# Fitting a minibinder to a rubrerythrin domain

A surface that mixes charged and nonpolar side chains poses a chemical problem. A binder gains by covering the nonpolar groups, but pays for every charge it removes from water without supplying a partner. The target here, a rubrerythrin diiron-binding domain-containing protein from unclassified Gammaproteobacteria, is rich in both kinds of residue.

Target sequence: MQKIPSYVQSLNNLANAELGGQQLFEKWAEKTSNIKLRDVLRFVAVREAEHSWAFRKRLEELGFCMETSPNPAVKKLKRLMASRATDEEKFQAFGIGVKSKSPDGPDGLLRLLADTSIDPQTGSLLGRFICEERDSGRRLVKAYRALKREQNRKKK

Starting binder, a 92-residue minibinder: DEPPDNVRVDVSDHNPQAGRLQILVIIDVPAEVLKDPAKVEALKRVGLREAQKIARRLGYEFSSPSALKIPQDDGKASLDVEAVFRLPPGRR

A model of the two together, with the target as the first chain:
């Protein structure tokens, strides 16, 4: 009999986190008036949706079902995204533009890589998604910098 | 024991099998209140106290809180306080 892999709960948590991320970026895209930022947010939301589906599928391949796990941290962030908060304030909630903050939150893919029990098929999936998650971060930072440049032009 | 009028308490997740209880407390205040760090800490304590009332009735023990400032319309805002609680292992 095959033992239950130690990382199954981590995959479920990641699937839920990626679904939460999709929802957050979709809501933000609906609220922003910045067209270039909206395009970036929609692109990242699609990517988050793909990751959530891939982790759900991987769970099913391992013989498990994704269990939806409501997360009050995601609920807080969804309320922020739907609020009158500025795009800059919303970026700060993801740690972008905060000089003293180190990334603590959605680094679950990197933490899971430290688990030496990961099977090769799951590891291959994580390798691709880590690269895509870093690219999404770069796109968001670039969008933040563009926002700041636009603000500086208007001050002059 | 009812929460104050400006406080809403939402049991966001209750999973007795996992021994986990998560509560979101939404505290509506004028936006300028959140500019004062001392007042924010006092509001965080209010949020935790309200969440603890529910957790104690259910036998859960405190684990950790966090808070987020959310601006609203017309000079209003909220402090959203998240509290996570666990059941002691012998009670699951």
């Amino acid at each position: 009999m095959q033992k239950i892999p130690s990382y199954v709960q981590s995959l479920n948590n990641l699937a839920n986190a990626e679904l939460g991320g999709q929802q957050l970026f979709e809501k933000w895209a609906e609220k922003t008036s910045n067209i270039k930022l909206r395009d970036v947010l929609r692109f990242v939301a699609v990517r988050e949706a793909e990751h959530s589906w891939a982790f759900r599928k991987r769970l099913e391949e391992l013989g498990f079902c994704m269990e939806t796990s409501p997360n009050p941290a995601v609920k807080k962030l969804k309320r922020l995204m739907a609020s009158r908060a500025t795009d800059e304030e919303k970026f700060q909630a993801f740690g972008i533009g905060v000089k003293s903050k180190s990334p603590d939150g959605p680094d679950g893919l990197l933490r899971l890589l430290a688990d030496t029990s990961i099977d090769p098929q799951t590891g291959s999936l994580l390798g691709r998604f880590i690269c895509e998650e870093r690219d999404s971060g770069r796109r968001l930072v670039k969008a933040y910098r563009a926002l700041k440049r636009e603000q500086n032009r208007k001050k002059k | 024991d009812e929460p104050p009028d400006n406080v809403r308490v939402d049991v966001s997740d209750h999973n007795p099998q996992a021994g986990r209880l998560q509560i979101l407390v939404i505290i509506d205040v004028p936006a300028e209140v959140l500019k004062d760090p001392a007042k924010v800490e006092a509001l965080k304590r209010v949020g935790l106290r309200e969440a603890q009332k529910i957790a104690r009735r259910l036998g859960y023990e405190f684990s950790s809180p966090s808070a987020l400032k959310i601006p609203q319309d017309d000079g209003k805002a909220s402090l959203d306080v998240e509290a996570v609680f666990r059941l002691p292992p012998g009670r699951r």

All structures and outcomes below come from computation, and none from measurement. Each design is made from, and compared with, the template, meaning the best design so far. Mutations always refer to the binder.

## 1. D10E

D10E ranks lower than the starting template. The mutation lengthens an acidic side chain on strand 1 by one methylene group. Neither version settles reliably on the target, so no contact can account for the difference.

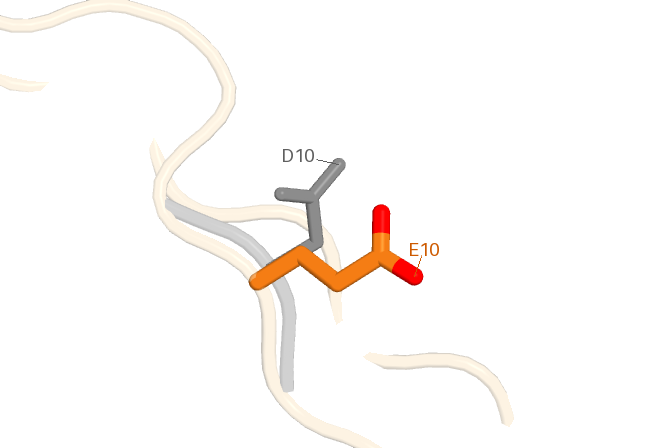
D10E with the old binder laid onto the new pose and no target residue near enough to draw; in the close-ups, old side chains are gray, new ones orange and target residues blue. Each close-up shows one of several predicted models, with close polar atoms joined by dashes; the description keeps to bonds found in a majority of the models.

## 2. D73P

The predicted effect of D73P is negative. Proline removes a charge and a backbone hydrogen-bond donor from strand 3, and generally suits strands poorly. The binder's placement stays uncertain, however, and so does the cause.

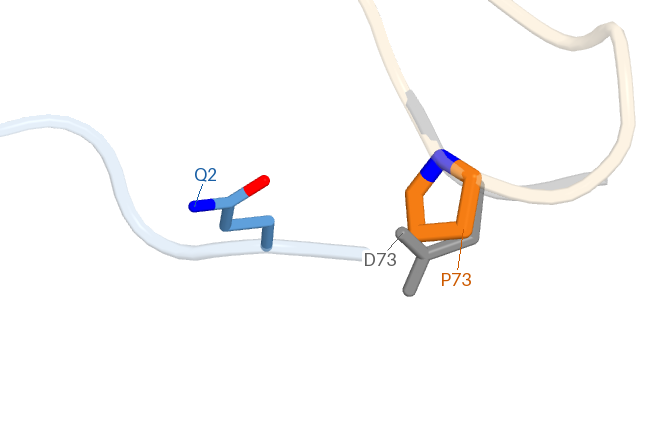
D73P near target Q2, with the old binder laid onto the new pose.

## 3. I26M/S66F/K69N/E82Q

I26M/S66F/K69N/E82Q is computed to be unfavorable. Across strands 2 to 4, it makes a nonpolar side chain more flexible, adds an aromatic ring and removes two charges. No dependable interface appears, and the four effects cannot be separated.

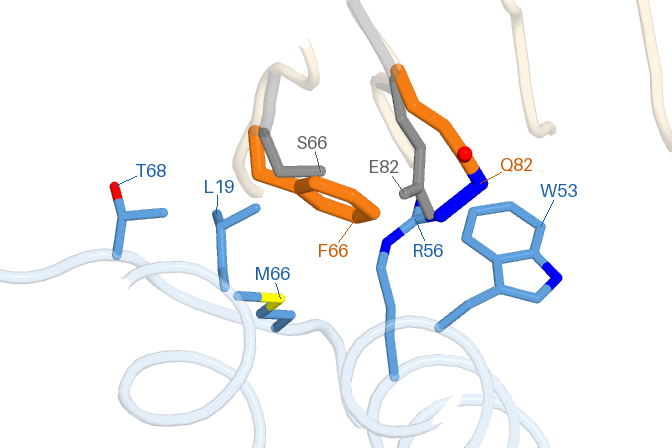
E82Q and S66F with target L19, W53, R56, M66 and T68, the old binder laid onto the new pose.

## 4. D10W/R20Q/L68E/D73Y

D10W/R20Q/L68E/D73Y ranks below the template. Two aspartates become aromatic, an arginine becomes neutral and a strand 3 leucine becomes acidic. Large rings can offer packing surface, but these bring no well-defined complex.

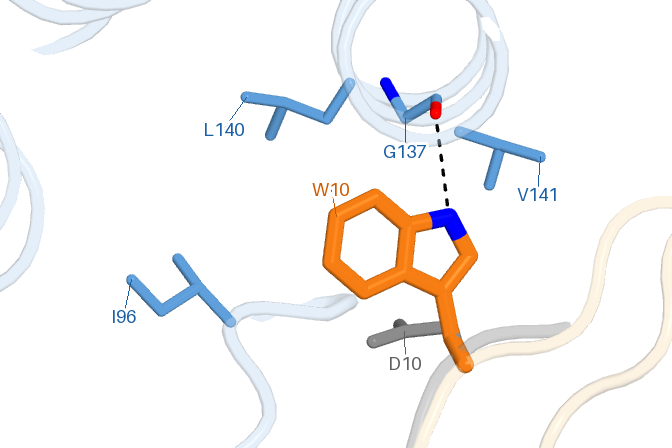
D10W with target I96, G137, L140 and V141, the old binder laid onto the new pose.

## 5. D80V

D80V is predicted to diminish binding. Valine usually suits a strand better than aspartate does, yet this exchange on strand 4 leaves the binding mode unresolved. The starting sequence remains the template.

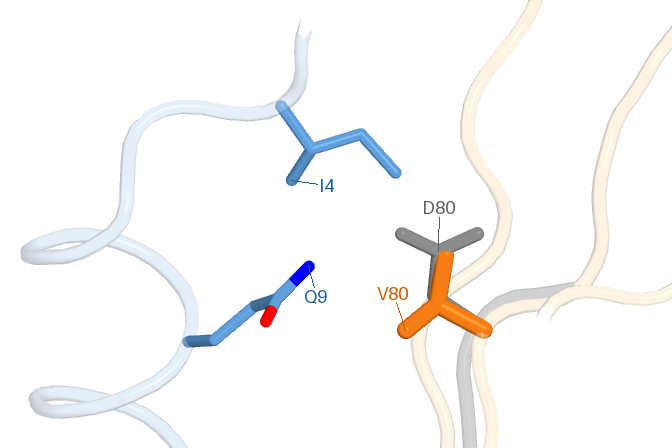
D80V with target I4 and Q9, the old binder laid onto the new pose.

## 6. D13Y

D13Y ranks far higher and becomes the template. The binder now has a credible pose, in which Y13 on strand 1 lies against target S69 and P70 and hydrogen-bonds to the backbone of target T68. A broad ring probably covers this proline-containing loop better than a small, strongly hydrated carboxylate can.

The rest of the sheet meets the adjoining target helix, which carries K75, K76, R79 and L80, and the loop beyond it.

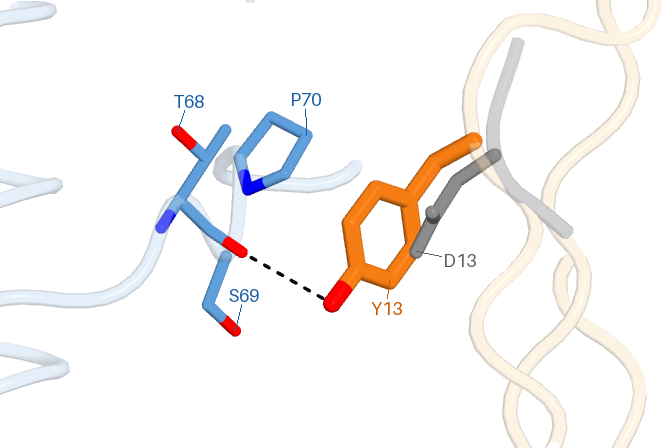
D13Y with target T68, S69 and P70.

## 7. L24V

L24V is predicted to diminish binding sharply. In the template, L24 extends from strand 2 to rest against target K75; with valine, the pose is no longer reliable. The stem of a lysine is a useful nonpolar surface, and the shorter valine may fail to reach it.

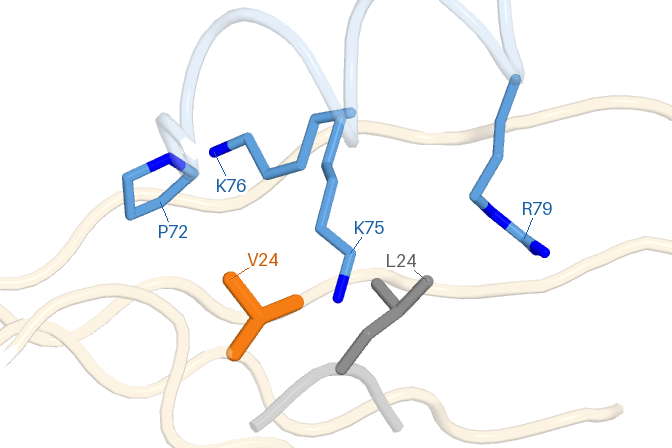
L24V with target P72, K75, K76 and R79.

## 8. S12V/Y13D/I26V/D73E

S12V/Y13D/I26V/D73E ranks far lower, and the defined interface disappears. Before mutation, binder S12 grazes target K75, I26 leans on target R79, and D73 forms a salt bridge with target R84. Binder Y13 covers the target loop, and reverting it undoes the gain of design 6. That reversal is a plausible cause, although the other mutations may contribute.

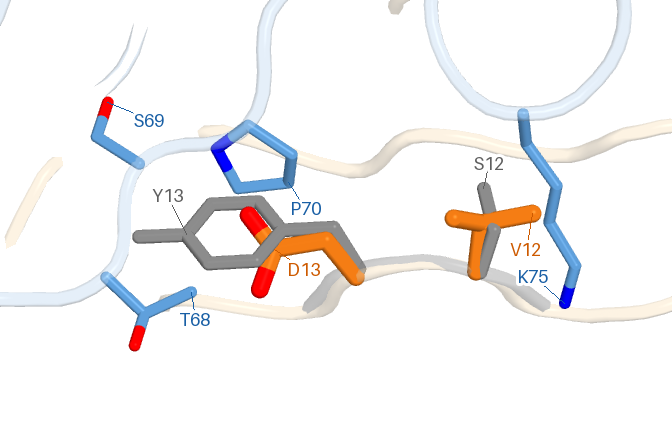
Y13D and S12V with target T68, S69, P70 and K75, the variant laid onto the template's pose.

## 9. I26W

The predicted effect of I26W is strongly negative. Binder I26 on strand 2 contacts target R79, whereas the tryptophan variant has no trustworthy placement. Tryptophan often stacks well on arginine, but its rigid indole may be too large for the space here.

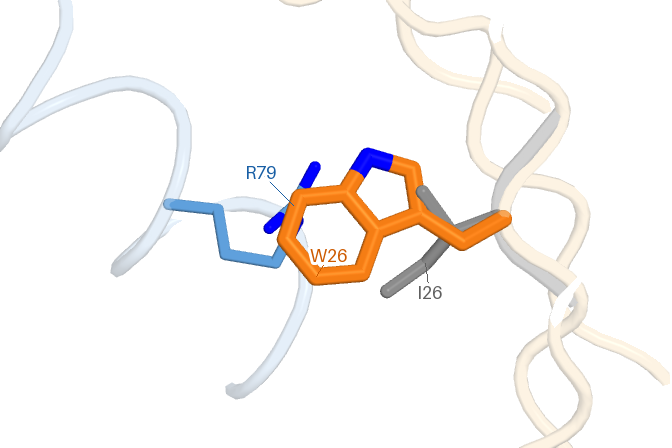
I26W with target R79, the variant laid onto the template's pose.

## 10. R8Y/S66Y/L68N/P71V

R8Y/S66Y/L68N/P71V is computed to be highly unfavorable, and leaves the pose uncertain. It removes a like-charge pairing of binder R8 with target R79, but also disturbs much of strand 3. There, binder S66 hydrogen-bonds to target K76, binder L68 nestles against target K76, L77 and L80, and binder P71 meets target A85. Polar asparagine seems a poor substitute in the leucine's nonpolar patch, though no mutation can be blamed individually.

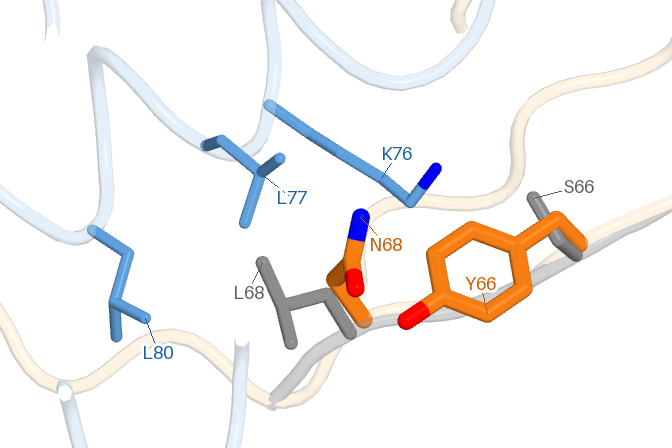
L68N and S66Y with target K76, L77 and L80, the variant laid onto the template's pose.

## 11. Y13G

Y13G falls far below the template in rank. Glycine has no side chain to cover target S69 and P70 or to reach the target T68 backbone, and the binder loses its defined position. Since both glycine and aspartate fare poorly, the benefit of design 6 probably comes from tyrosine itself, beyond the mere removal of a charge.

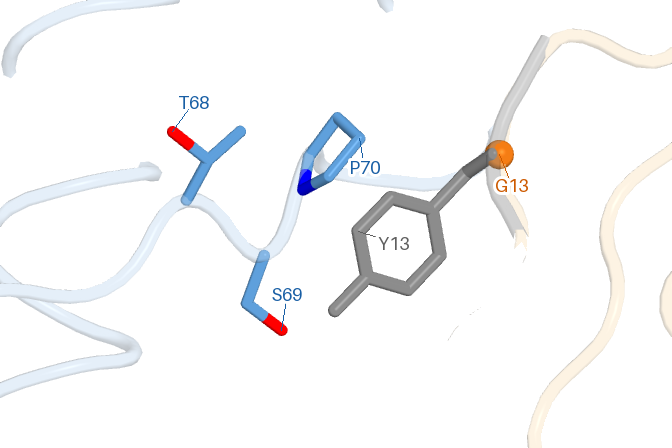
Y13G with target T68, S69 and P70, the variant laid onto the template's pose.

## 12. R8E

R8E is predicted to diminish binding greatly. Binder R8 on strand 1 sits close to target R79, so simple electrostatics suggests that glutamate would turn repulsion into attraction. Instead, no reliable pose remains. The contacts do not explain this result, which cautions against judging a residue by a single charge pair.

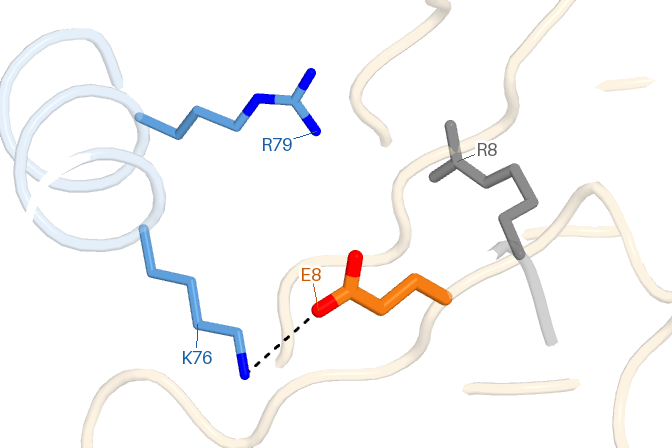
R8E with target K76 and R79.

## 13. L24K/I26V/S66N/E82D

L24K/I26V/S66N/E82D ranks much lower, with no convincing complex. It puts a positive charge where binder L24 meets target K75, trims the side chain against target R79 and alters the hydrogen-bond partner of target K76. It also shortens binder E82 on strand 4, which touches target P72 and forms a salt bridge with target K76. Charge repulsion and lost reach are both reasonable explanations.

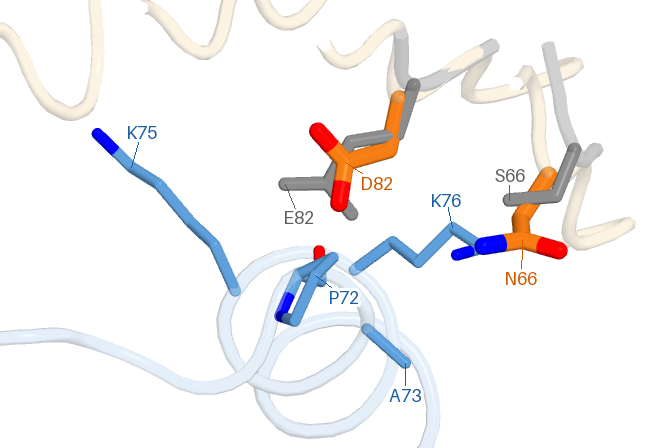
E82D and S66N with target P72, A73, K75 and K76, the variant laid onto the template's pose.

## 14. V11S

V11S is predicted to boost binding and is carried forward with D13Y as the new template. Binder V11 on strand 1 makes no consistent target contact, and serine only brushes target P72 and K75.

The larger changes occur elsewhere. Binder Y13 gains packing with target P72, L24 with target K76, and P71 with target S83. Meanwhile, binder Y13 loses its hydrogen bond to target T68, and binder R20 loses those to target S69 and the P70 backbone. The smaller side chain may let the sheet settle differently, trading hydrogen bonds for packing.

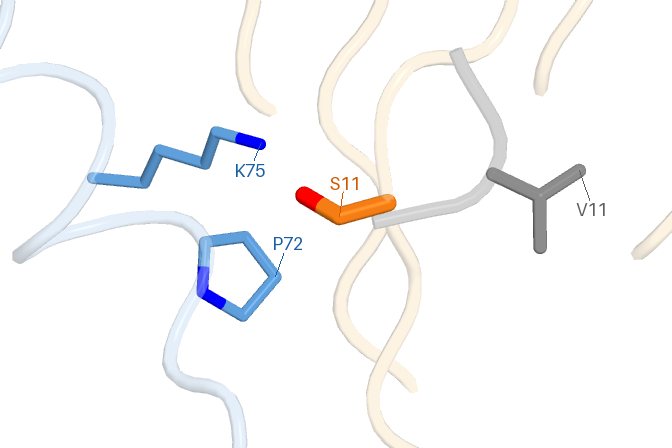
V11S with target P72 and K75.

## 15. R8K/I70A/Q72E/E82L

For R8K/I70A/Q72E/E82L, the predicted effect is large and negative, and the pose becomes doubtful. In the template, binder R8 and Q72 lie near target R79, and binder I70 packs against target R79 and L80. Binder E82 contacts target A73 and pairs with target K76. Alanine would give up much of the isoleucine's surface, and leucine cannot form a salt bridge, but their separate costs are unknown.

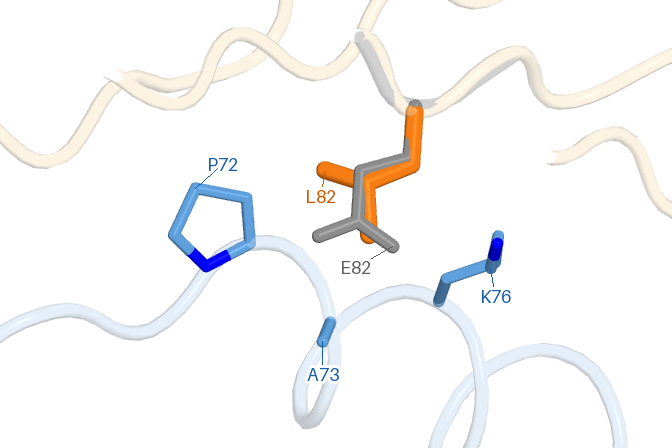
E82L with target P72, A73 and K76, the variant laid onto the template's pose.

## 16. P71W

P71W is computed to be very unfavorable. Binder P71 on strand 3 fits against the target loop at S83, R84 and A85, while the tryptophan variant finds no secure placement. The bulky ring may crowd this loop, or the strand may need the backbone restraint that proline provides.

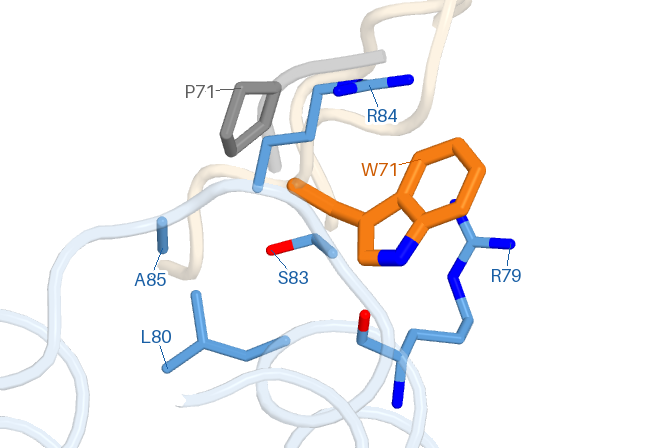
P71W with target R79, L80, S83, R84 and A85, the variant laid onto the template's pose.

## 17. D5E/D10E/P65Q/A67T

D5E/D10E/P65Q/A67T ranks higher and is kept. Binder E10 preserves the packing and salt bridge that D10 makes with target K75. Binder positions 5, in a loop, and 65, on strand 3, still have no lasting target contact, and T67 skims target K76 as alanine does. Elsewhere, binder S11 now packs against target P72, and binder P71 loses contact with target S83.

Glutamine and threonine may suit strand 3 better than proline and alanine, but these modest contact changes single out no cause. D10E alone ranks lower in design 1, so either the different template or the accompanying mutations may matter.

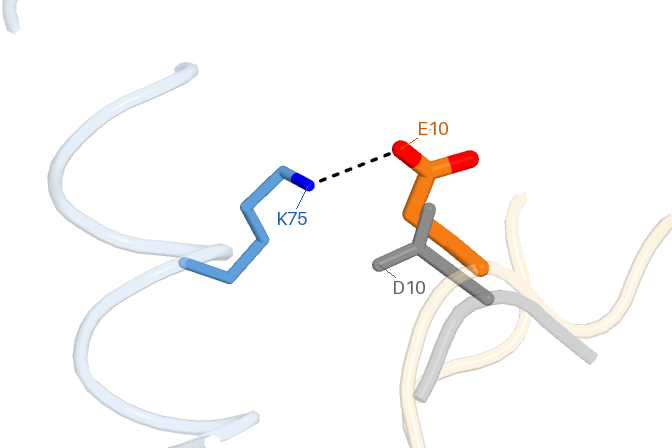
D10E with target K75.

## What the target asks of a binder

The best design overall is design 17, which carries D5E/D10E/V11S/D13Y/P65Q/A67T. It ranks far above the start, and its interface is predicted with confidence.

Final sequence: DEPPENVRVESSYHNPQAGRLQILVIIDVPAEVLKDPAKVEALKRVGLREAQKIARRLGYEFSSQSTLKIPQDDGKASLDVEAVFRLPPGRR

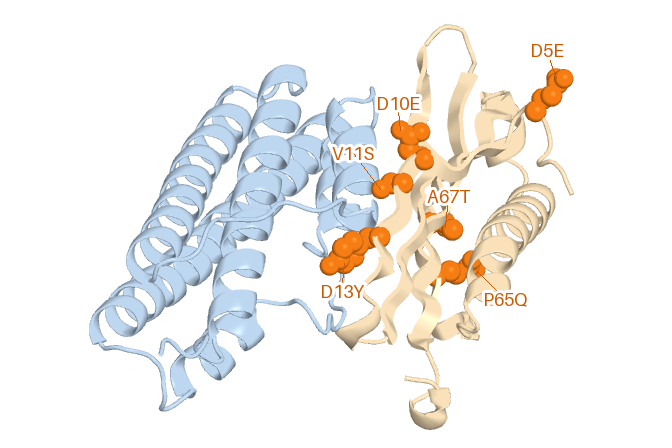
The final complex, with the target in pale blue, the binder in pale orange and side chains that differ from the start as orange spheres.

The predictions favor a sheet that covers the target's positively charged helix and both flanking loops. The clearest preference is for tyrosine at binder position 13, over target S69, P70 and P72. Nearby, serine is preferred to valine at binder position 11, and both it and binder Q22 rest against target P72.

In the center, the modelled interface uses medium-sized nonpolar side chains. Binder L24, I26, L68 and I70 together cover target K75, K76, R79 and L80, while binder P71 fits against target R84 and A85.

Around them, acidic and hydroxyl groups meet the target's charges. Binder E10 pairs with target K75, E82 with target K76, D80 with target R79, and D73 with target R84. Binder S66 and S78 hydrogen-bond to target K76 and R79, respectively. These pairings describe the model, and their individual worth in this pose is untested.

The predictions disfavor aspartate or glycine at binder position 13, shortening L24 to valine, and tryptophan at positions 26 or 71. They also favor keeping binder R8 over glutamate, despite its closeness to target R79.